# Fitting a minibinder to an Aquimarina lipocalin

A phenylalanine sits in a loop just after a pair of glycines, a large ring beside almost bare backbone. It belongs to our target, a lipocalin family protein from Aquimarina, whose site otherwise mixes mostly acidic and aliphatic residues. All structures and outcomes here are computer predictions, not measurements.

The target sequence: MKKLNLLILVFATIFIACNKDDDASNEETSSNKELIVGKWDVTSIIVDGITLDADDCELNSTIHIKEDGTYEEQIYGGFVGSCMPDDLDKGTWELSENILTLTLDELGNAIRLTFNHTILELTETTLKYEFEDEDILDDGTVDPFKEVWTFTRMK

The starting minibinder, 87 residues long: SLERYLEIKAELEEEARALALELVGSPNAVVEKFKFKDRKGTYDVVATLSDEDEDATTYRAFEFVFPKDEPGYGSRELLDPVIIPKQ

Backbone model:
Amino acid sequence: MKKLNLLILVFATIFIACNKDDDASNEETSSNKELIVGKWDVTSIIVDGITLDADDCELNSTIHIKEDGTYEEQIYGGFVGSCMPDDLDKGTWELSENILTLTLDELGNAIRLTFNHTILELTETTLKYEFEDEDILDDGTVDPFKEVWTFTRMK
Amino acid sequence: SLERYLEIKAELEEEARALALELVGSPNAVVEKFKFKDRKGTYDVVATLSDEDEDATTYRAFEFVFPKDEPGYGSRELLDPVIIPKQ
Repeated sequence: MKKLNLLILVFATIFIACNKDDDASNEETSSNKELIVGKWDVTSIIVDGITLDADDCELNSTIHIKEDGTYEEQIYGGFVGSCMPDDLDKGTWELSENILTLTLDELGNAIRLTFNHTILELTETTLKYEFEDEDILDDGTVDPFKEVWTFTRMK
Repeated sequence: SLERYLEIKAELEEEARALALELVGSPNAVVEKFKFKDRKGTYDVVATLSDEDEDATTYRAFEFVFPKDEPGYGSRELLDPVIIPKQ
């Protein structure tokens, strides 16, 4: 493997050829703020690589990302054939680069929980993001898992 | 059935109430709110509590994870306590 100084030199010539791409990243983030605003229906959920069944109640869920910086999310649960909405989640959102941050403020006036989502795809019709969470087993073991949610824009 | 789902929710919220009050161990503690989540393989209940003394009100939140297919639960405190001094 070459010395670090040689790698830096090669990297510098690549920078000269591609310096405009960094500015496009900032413009793309601003465009993404405009794209993410809207109402979105969940169309697919993957939990640790396993796609939830098409009749899973969570697939009825929606998120409304509003231009004023607030959001509302309606999650569904229950038994197949008898899906029930959970309490409506409300809070604020921020988008920085490809990270959508939702801050839930329904747990009491003084308590707020923040959830980060990595955007994998955002177009006029599709929002796809991933996030990590944890199960806690009765012996205290922490069991991390990853979810990927795909949404289609509501008309 | 919808009735059975609502029974599960009520039972687990009441169990979460008892567990959260035991964890805080204060006679002044009150469960303020539940957030119930029907997840893959578990029901998750977040209980938010207030604990008031002469100097401040302290807010705490606990998550209880109840497996659907076995007895028992896991728990954790979600945030550092939020202390609001009295005026």

Each variant is made from the best design so far, the parent sequence, and compared with it. Mutations are always in the binder.

## L6->M + E63->F + G74->M

What happens if we put methionines in helix 1 and strand 4, and a ring in strand 3? The variant scores far below the parent sequence. L6 rests against the target's M84, but M6 finds no steady partner, and neither does F63. M74 only grazes target I136. The pose shifts, and no single mutation can be blamed.

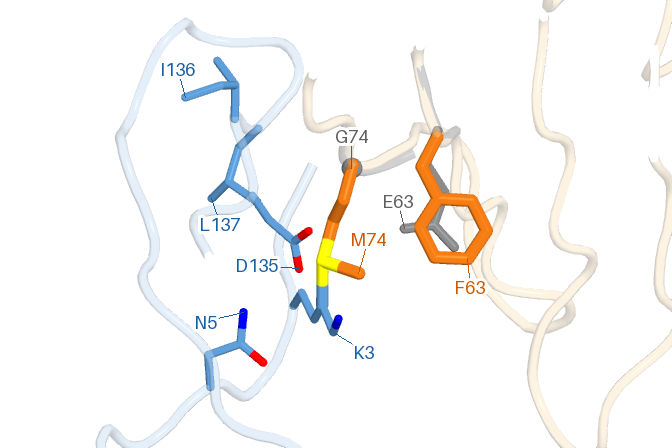
G74->M and E63->F near target D135, I136 and L137, with the old binder laid onto the new pose, old side chains gray, new ones orange and target residues blue. Only one of the repeated predictions is pictured each time, with dashes for its possible hydrogen bonds; only those that persist from model to model count as bonds in the text.

## L2->R + R76->L

Can a leucine and an arginine trade places? The exchange is predicted to be severely damaging. L2 lies against target M84, while R76, in strand 4, forms salt bridges with target D133 and E134 and leans on I136. The variant cannot be placed reliably, so we have no new contacts to read.

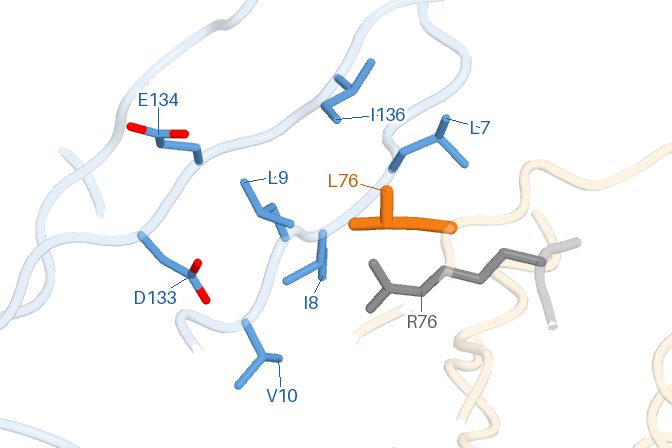
R76->L with target D133, E134 and I136.

## R76->Y

How does tyrosine do at position 76, with nothing else changed? It comes out far behind in the prediction. The ring still meets target I136 and reaches K3, but the salt bridges disappear and the pose moves. This acidic stretch probably favors a positive charge.

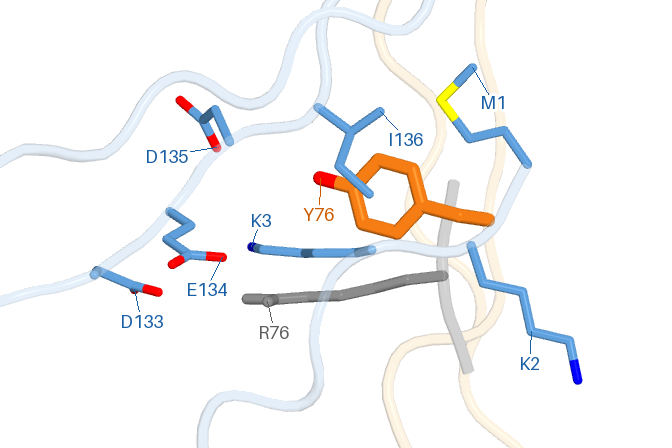
R76->Y with target K3, D133, E134 and I136.

## S1->D + K40->F + Y59->T

What about an acidic first residue, a ring in a loop and a smaller side chain in strand 3? Together they are predicted to impair binding sharply. D1 brushes target F79, F40 adds target V47 to lysine's contact with L52, and T59 stays against target A110 and I111. These local contacts explain little, though elsewhere the salt bridges from R39 to target D133 and from R76 to target E134 are lost.

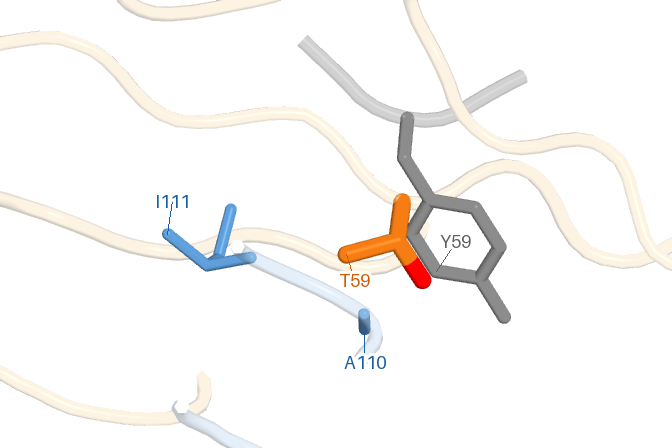
Y59->T beside target A110 and I111.

## K37->Y + V46->M

Is there room for a tyrosine in strand 1 and a methionine in strand 2? Yes, this variant is a better predicted binder. K37 hardly reaches target D86, and V46 has no steady partner. Now Y37 rests on target I75, and M46 reaches target E106 and L113. Added nonpolar contact plausibly helps, though we cannot divide the credit. Both mutations enter the parent sequence.

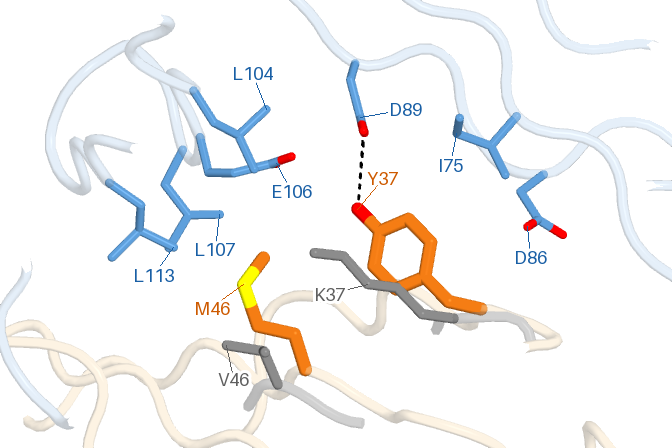
K37->Y and V46->M among target I75, D86, E106 and L113.

## L2->I + E32->D + V65->I

Do three conservative mutations make a difference? They are predicted to be advantageous, and all are carried forward. I2 keeps the contact with target M84, I65 keeps that with target D135, and the shorter D32 lets go of target L107. The gain may lie elsewhere: K35 adds a hydrogen bond to the target's L88 backbone, R39 pairs with target E58, and the binder's D44 no longer sits close to the like charge of target D135.

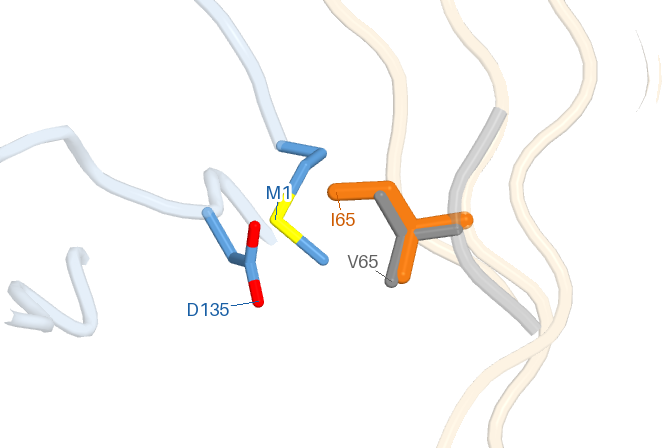
V65->I with target M1 and D135.

## R39->K

Can lysine stand in for the arginine in strand 1? It is predicted to be tolerated, scoring about level. R39 bridges to target E58 and E147, whereas K39 keeps E58 and touches target L7. Retaining the positive charge may be enough here. The parent sequence keeps R39.

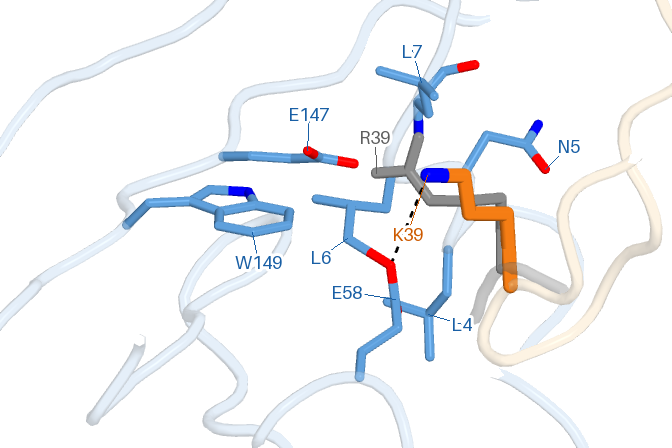
R39->K with target L7, E58 and E147.

## D38->N + E63->Y + R76->M

What if three charged side chains become neutral? The result is a much poorer predicted binder. N38 keeps aspartate's hydrogen bond to the target's G78 backbone but leaves G77, and position 63 still has no steady partner. M76 gives up the salt bridge to target D133, the hydrogen bond to the E134 backbone and the contact with I136. Positions 38 and 76 are both suspects.

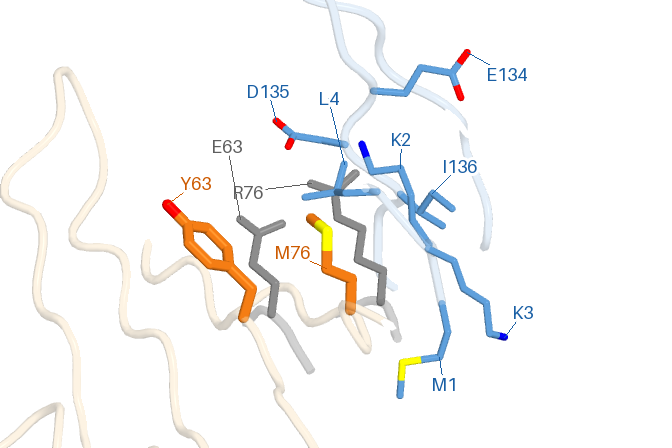
R76->M and E63->Y near target E134, D135 and I136.

## Y5->W + K40->F + I84->N

How do a larger ring in helix 1, a loop phenylalanine and a polar residue in strand 5 fare? They score far below the parent sequence. Y5 lies across target G77, G78, F79 and M84, of which W5 retains only M84. K40 by now touches target V47, I50 and L52, but F40 meets only L52. Position 84 of the binder makes no steady contact either way. The pose shifts, perhaps because the bulkier rings fit poorly.

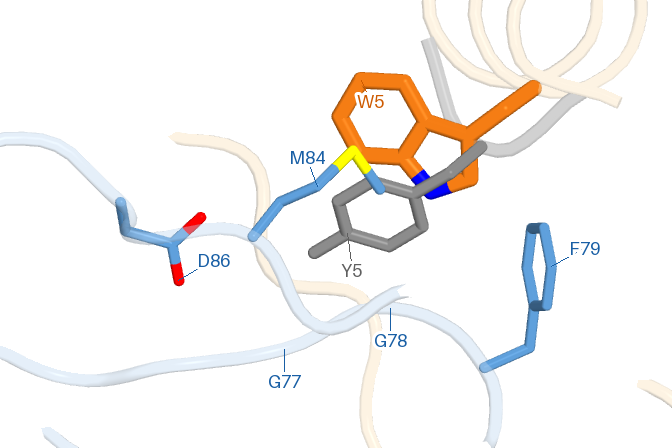
Y5->W with target G77, G78, F79 and M84.

## Y37->E + E63->F

Suppose strand 1 trades a ring for an acid, and strand 3 does the reverse? This is predicted to impair binding greatly. Y37 hydrogen-bonds to target D89, and E63 has no steady contact. A glutamate at 37 could be repelled by D89, but without a trustworthy pose for the variant, and with F63 also present, that remains a guess.

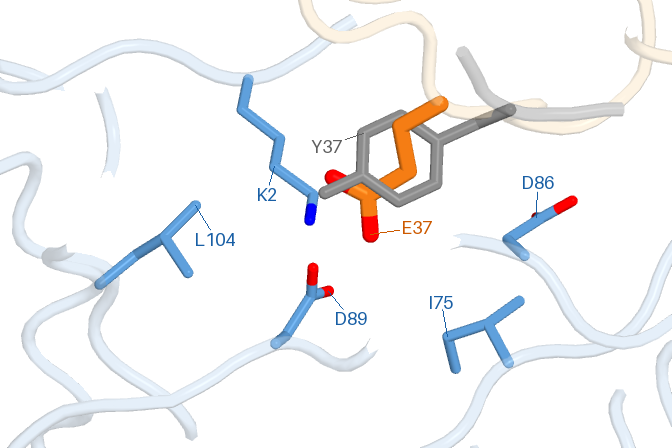
Y37->E near target I75, D86 and D89, with the variant laid onto the earlier design's pose.

## D38->N

What does the amide at position 38 do by itself? It comes out far behind in the prediction. N38 still hydrogen-bonds to the target's G78 backbone, but touches F79 instead of G77. The pose shifts, and K35 and Y37 lose their hydrogen bonds to target L88 and D89. Aspartate seems to help seat strand 1, and its loss could suffice to explain the earlier triple mutant containing N38.

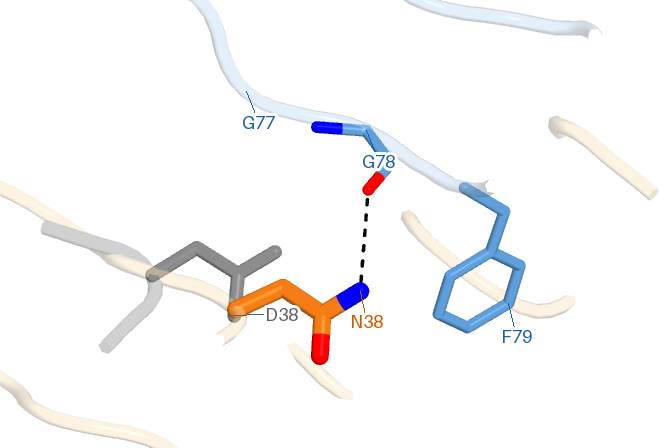
D38->N beside target G77, G78 and F79.

## S75->T

Does an extra methyl group in strand 4 matter? The variant scores about the same as the parent sequence, which keeps S75. Serine and threonine both make a backbone-to-backbone hydrogen bond with target I136, which presumably depends little on this change of side chain.

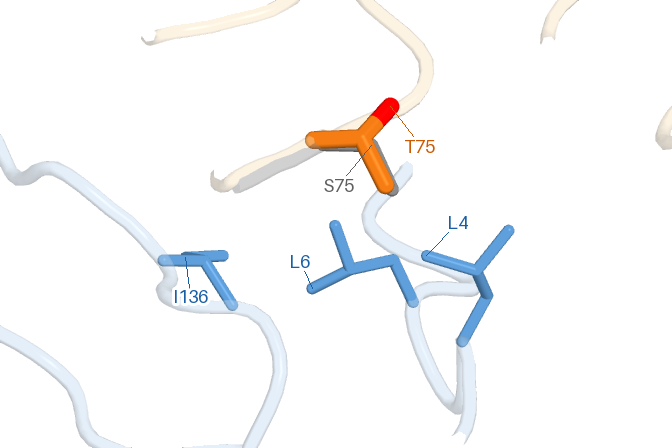
S75->T with target L4, L6 and I136.

## R76->K

Will lysine serve at position 76? It is a poorer predicted binder, though the drop is milder than with tyrosine. K76 preserves arginine's contacts with target D133, E134 and I136, so these do not explain the decline. Elsewhere, I2, K40 and A61 lose touch with target M84, V47 and I111, respectively. Charge appears to supply only part of what arginine offers.

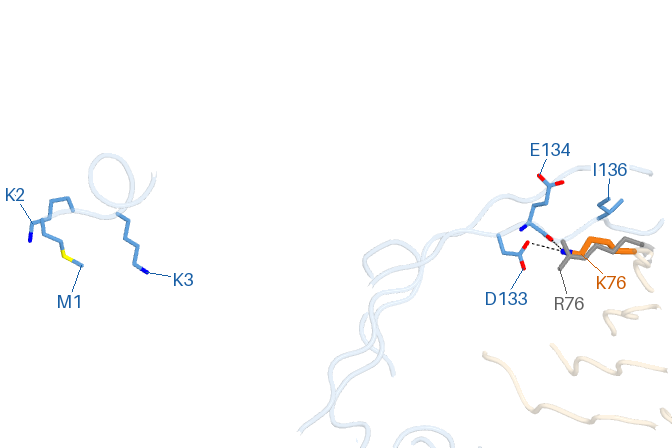
R76->K with target D133, E134 and I136.

## Y5->R

Would arginine in helix 1 suit so acidic a target? It is predicted to be highly damaging. R5 touches target F79 and hydrogen-bonds to the V80 backbone, but abandons tyrosine's contacts with G77, G78 and M84. The pose moves, and the binder's I2, R4 and L6 lose contacts too. Tyrosine's flat ring probably fits over the glycines in a way that neither arginine nor the larger tryptophan reproduces.

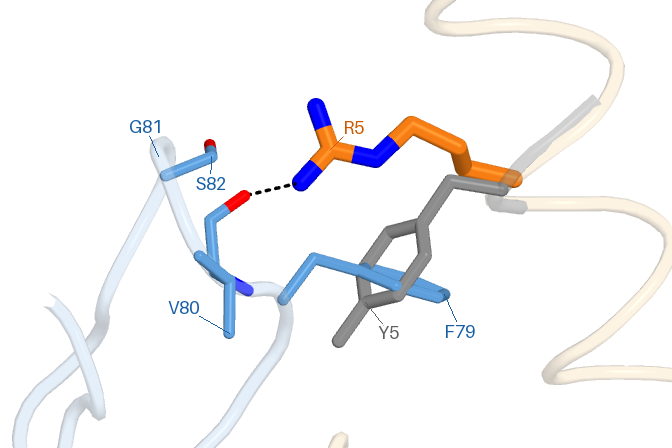
Y5->R near target F79, V80, G81 and S82, with the old binder laid onto the new pose.

## D32->M + R60->V + I65->V

What follows from a methionine in strand 1 and two valines in strand 3? The variant scores far below the parent sequence. M32 gains contact with target L107, V60 loses arginine's faint touch on target I111, and V65 only skims target D135, where isoleucine rests. The pose shifts, but these modest contact changes leave the size of the fall unexplained.

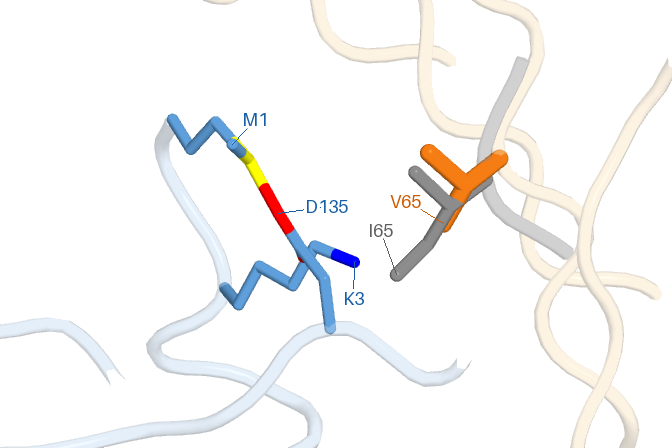
I65->V with target M1, K3 and D135.

## F34->Y + D38->E

What if strand 1 gains a hydroxyl at 34 and a longer acid at 38? The pair is predicted to impair binding. Y34 loses a glancing contact with target D87. E38 merely brushes target D56, G78 and F79, without aspartate's backbone hydrogen bond, and helix 1 sheds contacts as the pose shifts. Length may matter at 38 as well as charge, although Y34 could contribute.

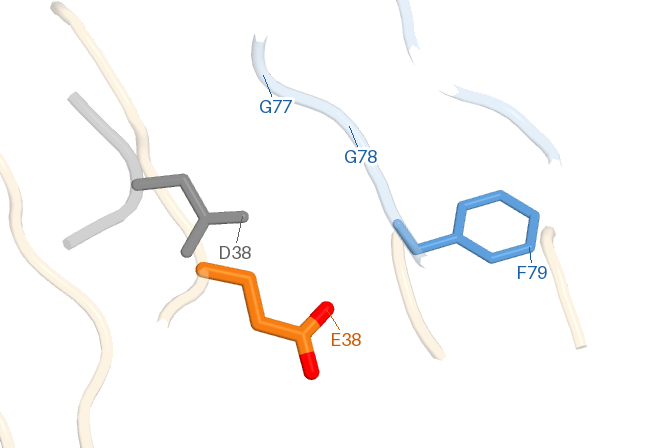
D38->E beside target G77, G78 and F79.

## T48->F

Can strand 2 take a phenylalanine in place of a threonine? Yes, it is predicted to improve binding. T48 touches only target L107, whereas F48 nestles among E106, L107, I111 and L113. The ring likely covers a largely hydrophobic patch that threonine is too small to span. The gain comes even though M46 loses target L113 and the binder's D44 again nears target D135. F48 joins the parent sequence.

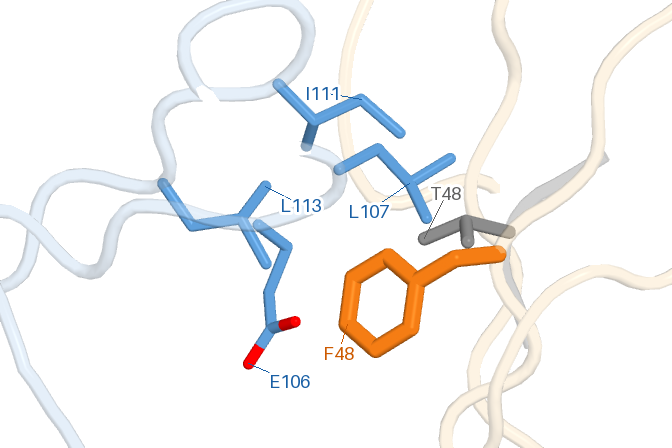
T48->F among target E106, L107, I111 and L113.

## L2->I + E32->D + K37->Y + V46->M + T48->F + V65->I

The best design overall carries these six mutations and comes out far ahead of the start in the prediction, with a confidently modelled interface.

Its sequence: SIERYLEIKAELEEEARALALELVGSPNAVVDKFKFYDRKGTYDVMAFLSDEDEDATTYRAFEFIFPKDEPGYGSRELLDPVIIPKQ

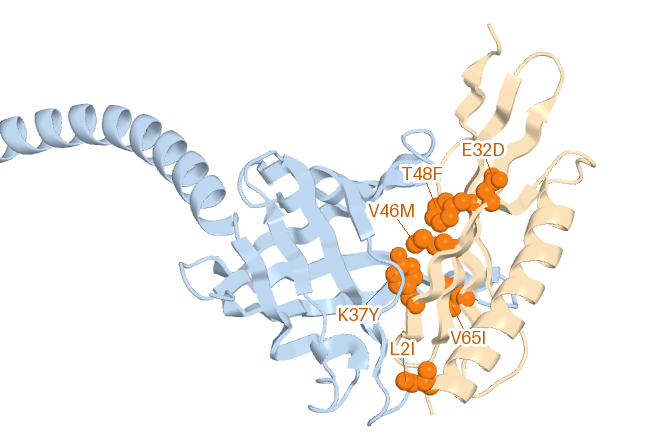
The final complex, with the target pale blue, the binder pale orange and the side chains that differ from the start as orange spheres.

So what does this target want from a binder? Around the target's G77, G78 and F79, the predictions favor tyrosine at binder position 5 and aspartate at 38. Against target L107, I111 and L113, they favor a large hydrophobic side chain at 48, with the binder's Y59, L78 and L79 nearby. Y37, which meets target I75 and D89, is favored together with M46, though their separate effects are unknown.

The target's acids are met by positive side chains. Arginine is preferred at 76, facing target D133, while arginine or lysine serves at 39, facing target E58. The binder's K33 and K35 pair with target D87 and E106 but are untested by mutation.

The predictions argue against removing the charge at 76, replacing the tyrosine at 5, or swapping the aspartate at 38 even for a close relative. Rings at 40 and 63 also warrant caution, though they appear only alongside other mutations.